Reshaping a nanobody against a phage minor tail protein

The target was a minor tail protein, or possibly one domain of it, from an unclassified member of the Caudoviricetes: MTRTTIVDVRRVFTERYVSQLQTLGYPTDGLSLERTESRAFIVVDDNDDRRPGPGVVGNGMEAGMIGGTAAEAYETLVTIAKTLEFAGGWMVQNAERVLR

The starting binder was a 121-residue nanobody: QVQLQESGGGLVQPGGSLRLSCAASGGTIGIGLMSWVRQAPGEGREWVSSIVGKDSKTFYADSVKGRFTIARDNVKNTLYLLMDSLKSDDTAVYYCAKLQLDLSFRLVVHWGQGTQVTVSS

Backbone model:
Amino acid sequence: MTRTTIVDVRRVFTERYVSQLQTLGYPTDGLSLERTESRAFIVVDDNDDRRPGPGVVGNGMEAGMIGGTAAEAYETLVTIAKTLEFAGGWMVQNAERVLR
Amino acid sequence: QVQLQESGGGLVQPGGSLRLSCAASGGTIGIGLMSWVRQAPGEGREWVSSIVGKDSKTFYADSVKGRFTIARDNVKNTLYLLMDSLKSDDTAVYYCAKLQLDLSFRLVVHWGQGTQVTVSS
């Protein structure tokens, strides 16, 4: 069994979630991955009044919450990133058709 | 929001060269997908080239491969199209375009105003 670490959460945030938002054209310089006092993981956009990052539903008592544990936060980010990756891949592969 | 303005078009002889510029304001060209599209008189739009903002990967239509180069300068926030070995078939209005998804995940295209390229002997 593999333990999910804070490093894993930070890596998927940077290398998949943020990366794919940049391909889609979202400004990402205000996005941050943070820990609350209760040790929950949140993703918020400092440039958008600290609202939850794109695709984050915020289903806890804290805005932008993606999980109370590293494993939960990791799975939440992977789920969102897969959707963003599909959309980004489609946009790049179909630019010729879309721009006609 | 994002505003795009092309320049650098003109009249050139076959075999000549031009560099088109697309100055952007109200948003960075360093994210999203930046593209050149052309439209000849009486025809539909034809995609020419794209560059991905994040990793600078480039793509070209077969009709321009080896002759055209897309490039950008993130400091000047300007997209370029370097056109070499121009042919009469390259005569068109050239538009700069930015593709992105908005926050509702709808596909949005921002278009420039266009610059005329005429290749004539």

The site had two main parts. Target residues S19 to P27 ran from a helix into a loop and faced the nanobody's three binding loops, the CDRs. A largely hydrophobic helical stretch, target T83 to L99, met both the CDRs and the framework. Residues are numbered sequentially along each chain, without an antibody numbering scheme. All structures and binding outcomes here were computed rather than measured.

Each round altered the best design so far, called the baseline. Round 1 made the substitution L99->F in the binder's CDR3. By the model's reckoning, this variant was a far weaker binder than the baseline. The leucine had nestled against target M91, V98 and L99, whereas the variant could not be placed reliably. A rigid aromatic ring was probably too bulky for that space.

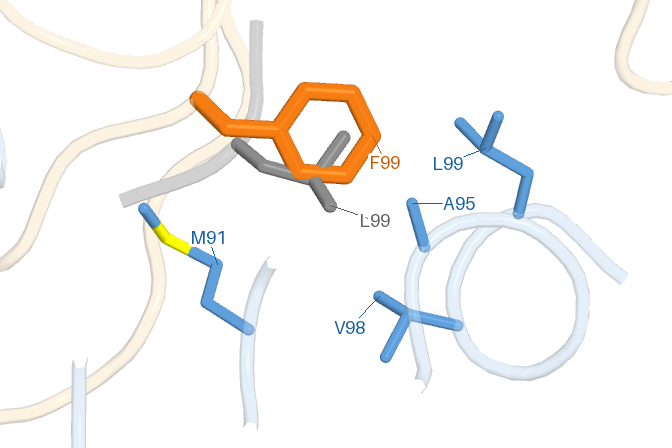
Binder L99->F beside target M91, A95, V98 and L99, with the old side chain in gray, the new one in orange and target residues in blue. The close-ups each come from a single predicted structure, whose polar contacts are dashed; a bond that most other predictions lack is treated as absent in the text.

In round 2, the binder bearing I31->L in CDR1 and L103->G in CDR3 was predicted to stick to the target worse than the baseline. I31 had rested on target Q22, G25 and P27, and L103 on target Y26. No dependable arrangement emerged. Glycine removes a side chain and loosens the backbone, a plausible cost, though this round could not separate the two changes.

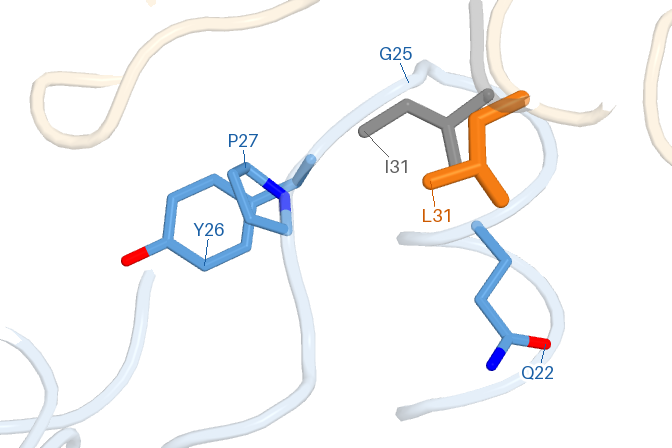
Binder I31->L beside target Q22, G25, Y26 and P27.

Round 3 placed K54->S in CDR2 and L103->F in CDR3, which shifted predicted binding unfavorably. The lysine had lain along target S19 and Q22, and serine has much less reach. Phenylalanine might seem a natural partner for target Y26, but the modelled complex was too uncertain to show any ring stacking.

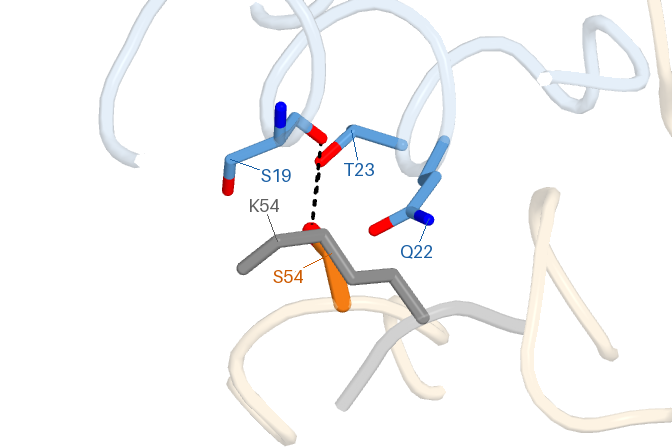
Binder K54->S beside target S19, Q22 and T23.

Round 4 combined K54->P with Q100->R in the binder. The resulting complex was predicted to be tighter than with the baseline. Proline kept the contacts with target S19 and Q22 and added T23, perhaps while stiffening CDR2. The glutamine had leaned on target G25, whereas the arginine only grazed L24, G25 and M91.

Nearby, binder L101 gained target A87 and M91, binder L103 reached the target's own P54, and binder F105 lost target L84. Neither substitution could take the credit alone, and both entered the baseline.

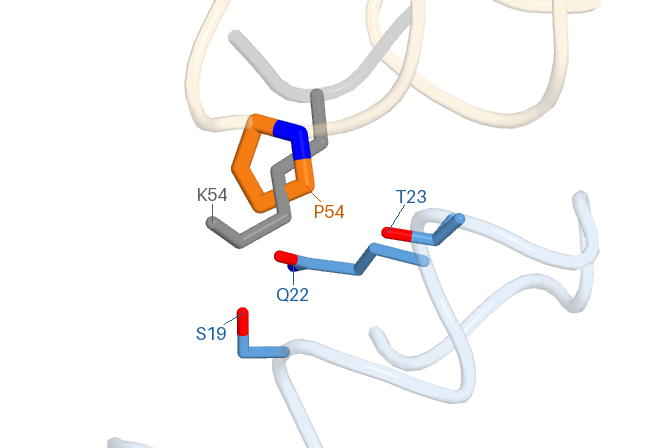
Binder K54->P beside target S19, Q22 and T23.

Round 5 tried P54->L and L103->I, and here the prediction was that the nanobody bound far worse. Its proline had sat against target S19, Q22 and T23, and its L103 against target Y26 and P54. With no trustworthy structure for the variant, both the loss of proline's rigidity and isoleucine's branching near the backbone remained possible causes.

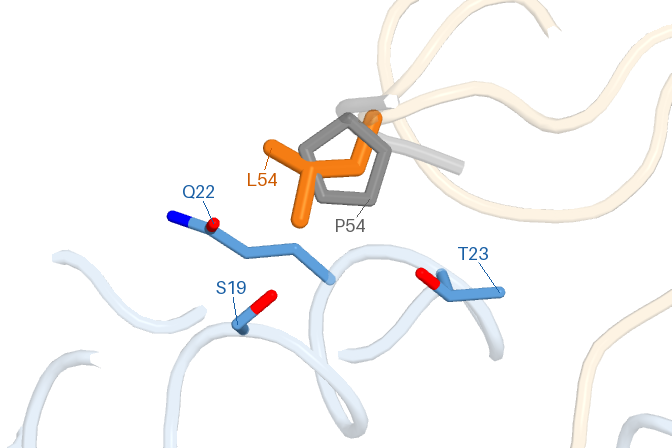
Binder P54->L beside target S19, Q22 and T23.

Round 6 assessed G32->Y with L33->W in CDR1, and computed binding was far weaker than the baseline's. G32 had formed a backbone-to-backbone hydrogen bond with target Q22, while L33 touched target V92. The model could not settle the variant on the target, possibly because two large rings crowded a loop that had approached it closely.

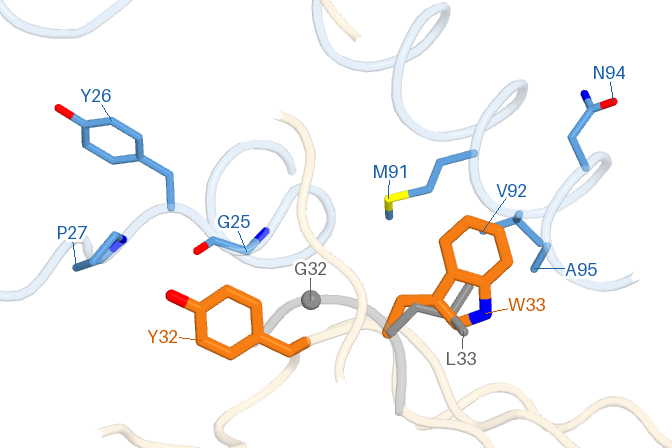
Binder G32->Y and L33->W, laid onto the baseline's pose, with target G25, Y26, P27, M91, V92, N94 and A95.

Round 7 brought F59->M in CDR2 and A97->L at the base of CDR3. The model judged this a far weaker binder than the baseline. F59 had covered target V92, and A97 had just brushed target L99. The new contacts were uncertain, but methionine lacks the ring's flat surface, and leucine may have overfilled the alanine's space.

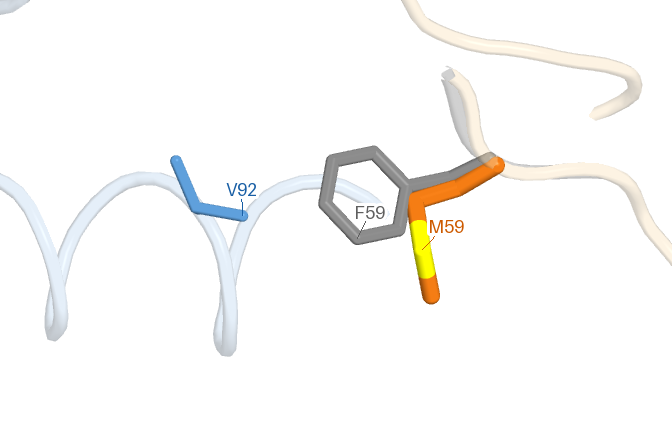
Binder F59->M, laid onto the baseline's pose, with target V92.

In round 8, the binder bearing V52->T and P54->Q was expected to stick far less well than the baseline. These CDR2 residues had met both parts of the site, with valine at target V92 and proline at target S19, Q22 and T23. Making both polar may have spoiled that packing, though there was no reliable complex to confirm it.

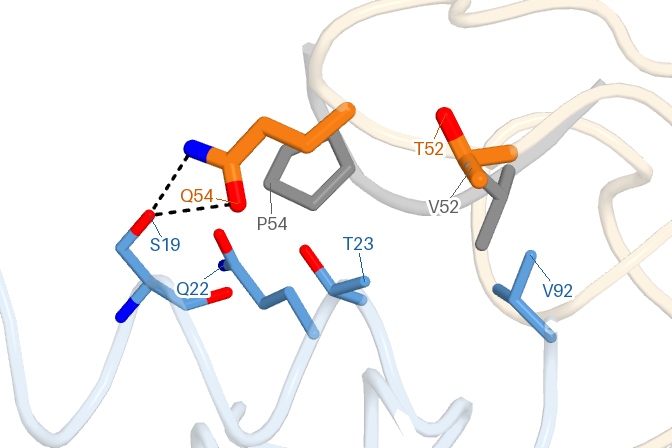
Binder V52->T and P54->Q beside target S19, Q22, T23 and V92.

Round 9 put S35->T into CDR1 and F105->I into CDR3, shifting predicted binding sharply for the worse. S35 had been at the fringe of target L99, and F105 had lain against target A87. The variant's position was unresolved. Isoleucine may have lacked the ring's reach, or threonine's extra methyl group may have lacked room.

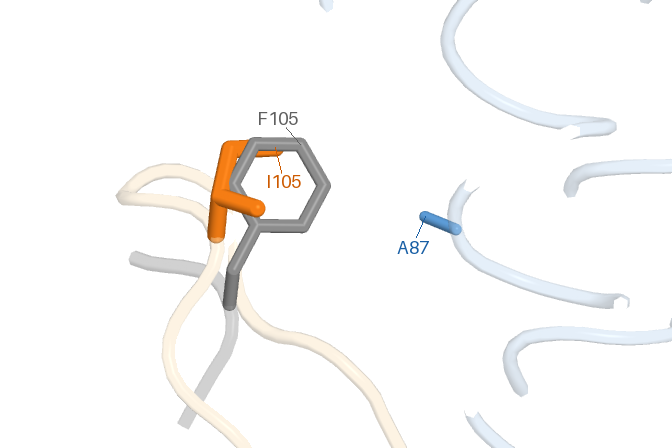
Binder F105->I beside target A87.

Round 10 changed only binder I31->T. The modelled complex was about as tight as with the baseline. Threonine kept target Q22 but let go of G25 and P27, and binder L101 lost target M91. Meanwhile, binder G32 gained a backbone hydrogen bond with target T23, which may have offset the lost packing. The baseline kept its isoleucine.

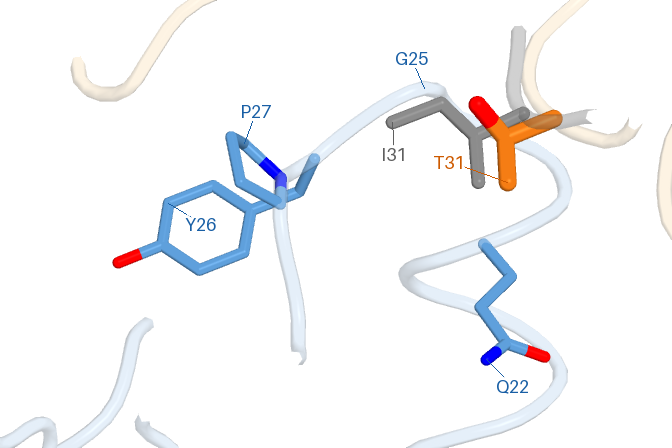
Binder I31->T beside target Q22, G25, Y26 and P27.

Round 11 paired G32->H in CDR1 with V109->Y in CDR3, and the computed verdict was much worse binding. G32 had hydrogen-bonded to the backbone of target Q22, and V109 had pressed against target L99. Both sites received much larger side chains, so crowding could explain why no convincing complex appeared.

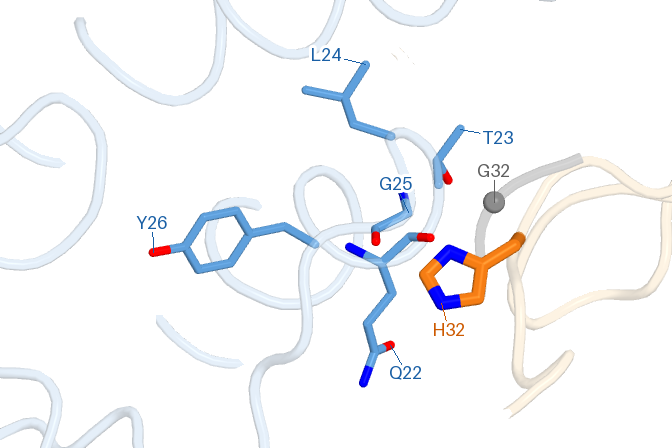
Binder G32->H, laid onto the baseline's pose, with target Q22, T23, L24, G25 and Y26.

Round 12 examined I31->E with P54->K, and this nanobody's predicted binding was far weaker than the baseline's. Two nonpolar residues facing the target's S19 to P27 stretch became charged, and the model gave no firm placement. Lysine had been tolerated in the starting design, which casts some suspicion on burying the glutamate, although losing proline may also have mattered.

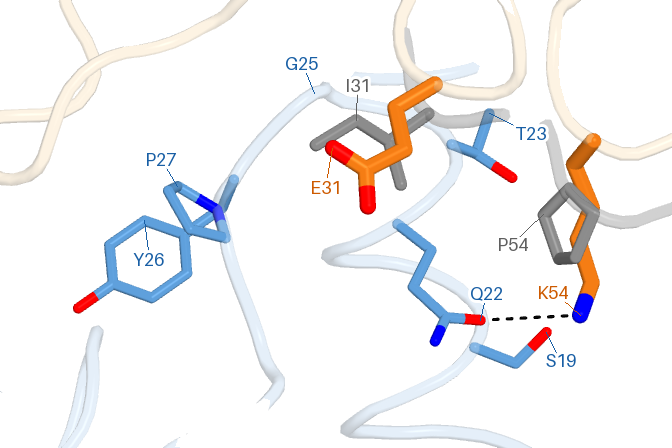
Binder I31->E and P54->K beside target S19, Q22, T23, G25, Y26 and P27.

Round 13 introduced S35->F and F105->E. By the model's estimate, the result was a far weaker binder than the baseline. A large ring replaced the small serine near target L99, and a charge replaced the ring on target A87. Either could suit this hydrophobic helix poorly, but the new contacts could not be read with confidence.

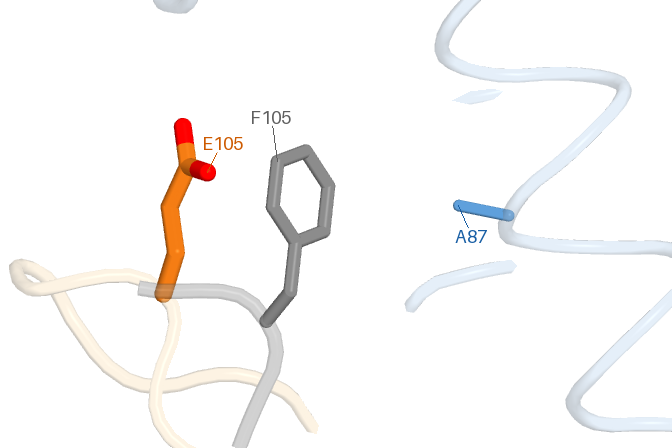
Binder F105->E, laid onto the baseline's pose, with target A87.

In round 14, the binder carrying G32->Y and L33->V was predicted to hold the target far less well than the baseline. The old backbone bond to target Q22 and contact with target V92 gave way to an uncertain arrangement. Position 33 had shrunk this time, with the same result as in round 6, making the shared tyrosine the likelier cause, though it was never tested alone.

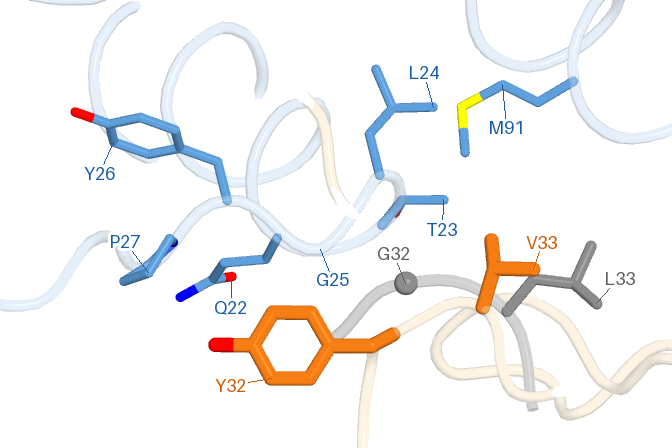
Binder G32->Y and L33->V beside target Q22 through P27 and M91.

Round 15 placed L99->I and L103->H in CDR3, moving predicted binding in an unfavorable direction. In the baseline, binder L99 lay against target A95, and L103 against target Y26 and P54. The isoleucine instead met target M91, V98 and L99, while the histidine hydrogen-bonded to target Y26 and D45 and touched R51.

Elsewhere, binder L33 gained target M91 and binder F105 traded target A87 for L84, but binder L101 lost target A87 and M91. The new hydrogen bonds may not have repaid that loss, since polar groups must give up water to form them.

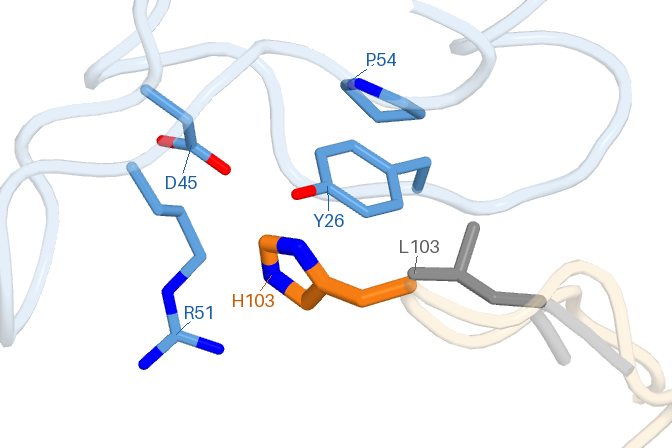
Binder L103->H beside target Y26, D45, R51 and P54.

Round 16 combined T28->S and I31->L in CDR1. The complex was expected to be tighter than with the baseline. Neither residue at position 28 touched the target consistently, while L31 kept target Q22, G25 and P27 and added Y26. Leucine may have fitted this loop better, although an indirect effect of serine remained possible. In hindsight, L103->G looked the likelier problem in round 2. Both S28 and L31 were carried forward.

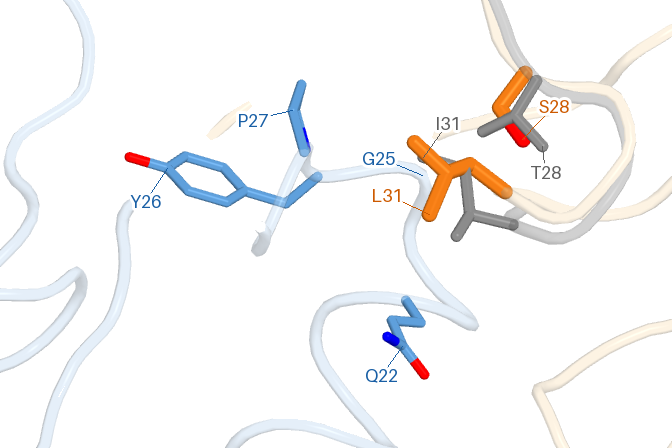
Binder T28->S and I31->L with target Q22, G25, Y26 and P27.

Round 17 tried L107->P alone in CDR3, and the prediction was that it bound the target better. Leucine had touched target V98, whereas proline sat against target W90. Binder L99 picked up target V98, binder L101 gained target W90, and binder F105 regained target L84. Proline rings often pack well on aromatic side chains, and this one may also have held the loop in a shape that suited its neighbors. The substitution was kept.

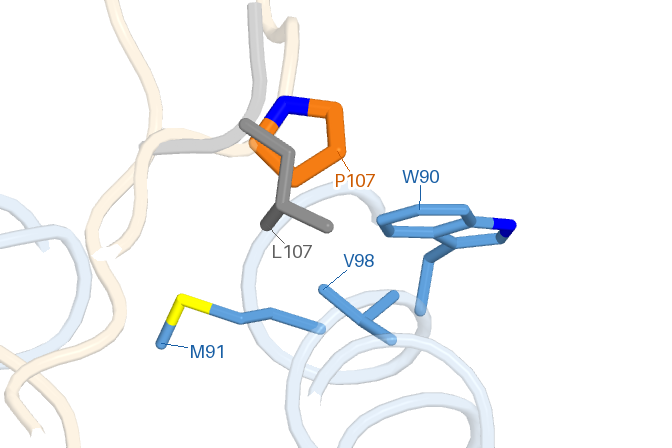
Binder L107->P beside target W90, M91 and V98.

The best design overall carried T28->S, I31->L, K54->P, Q100->R and L107->P. Its interface was modelled with confidence, and it was predicted to bind far better than the starting nanobody.

Its sequence was: QVQLQESGGGLVQPGGSLRLSCAASGGSIGLGLMSWVRQAPGEGREWVSSIVGPDSKTFYADSVKGRFTIARDNVKNTLYLLMDSLKSDDTAVYYCAKLRLDLSFRPVVHWGQGTQVTVSS

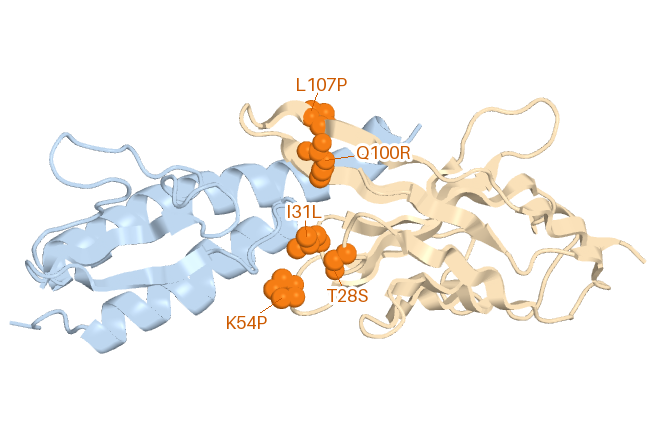
The whole final complex, with the target in pale blue, the binder in pale orange and side chains that differ from the start as orange spheres.

For this target, the predictions favored a closely fitted hydrophobic CDR3. Binder L99 lay on target M91, A95 and V98, binder F105 on target T83, L84 and A87, and binder P107 on target W90. Binder L101 bridged the two parts of the site, bonding to the backbone of target L24 while reaching A87, W90 and M91. Leucine remained the preferred residue at binder 103, against target Y26, though its alternatives were only tried in pairs. Around these, binder L33 and F59 covered target V92, and binder V37, V109 and W111 surrounded target L99.

Along the target's S19 to P27 stretch, the favored binder had leucine at 31, glycine at 32 for a close backbone hydrogen bond, and proline at 54. The clearest thing to avoid was phenylalanine at binder 99. Paired substitutions also argued, less directly, against large rings at 32, charge at 31 or 105, and added bulk at 35, 97 or 109 near target L99. Overall, the predictions favored nonpolar side chains sized to their space, with proline where a loop could use it to meet the target.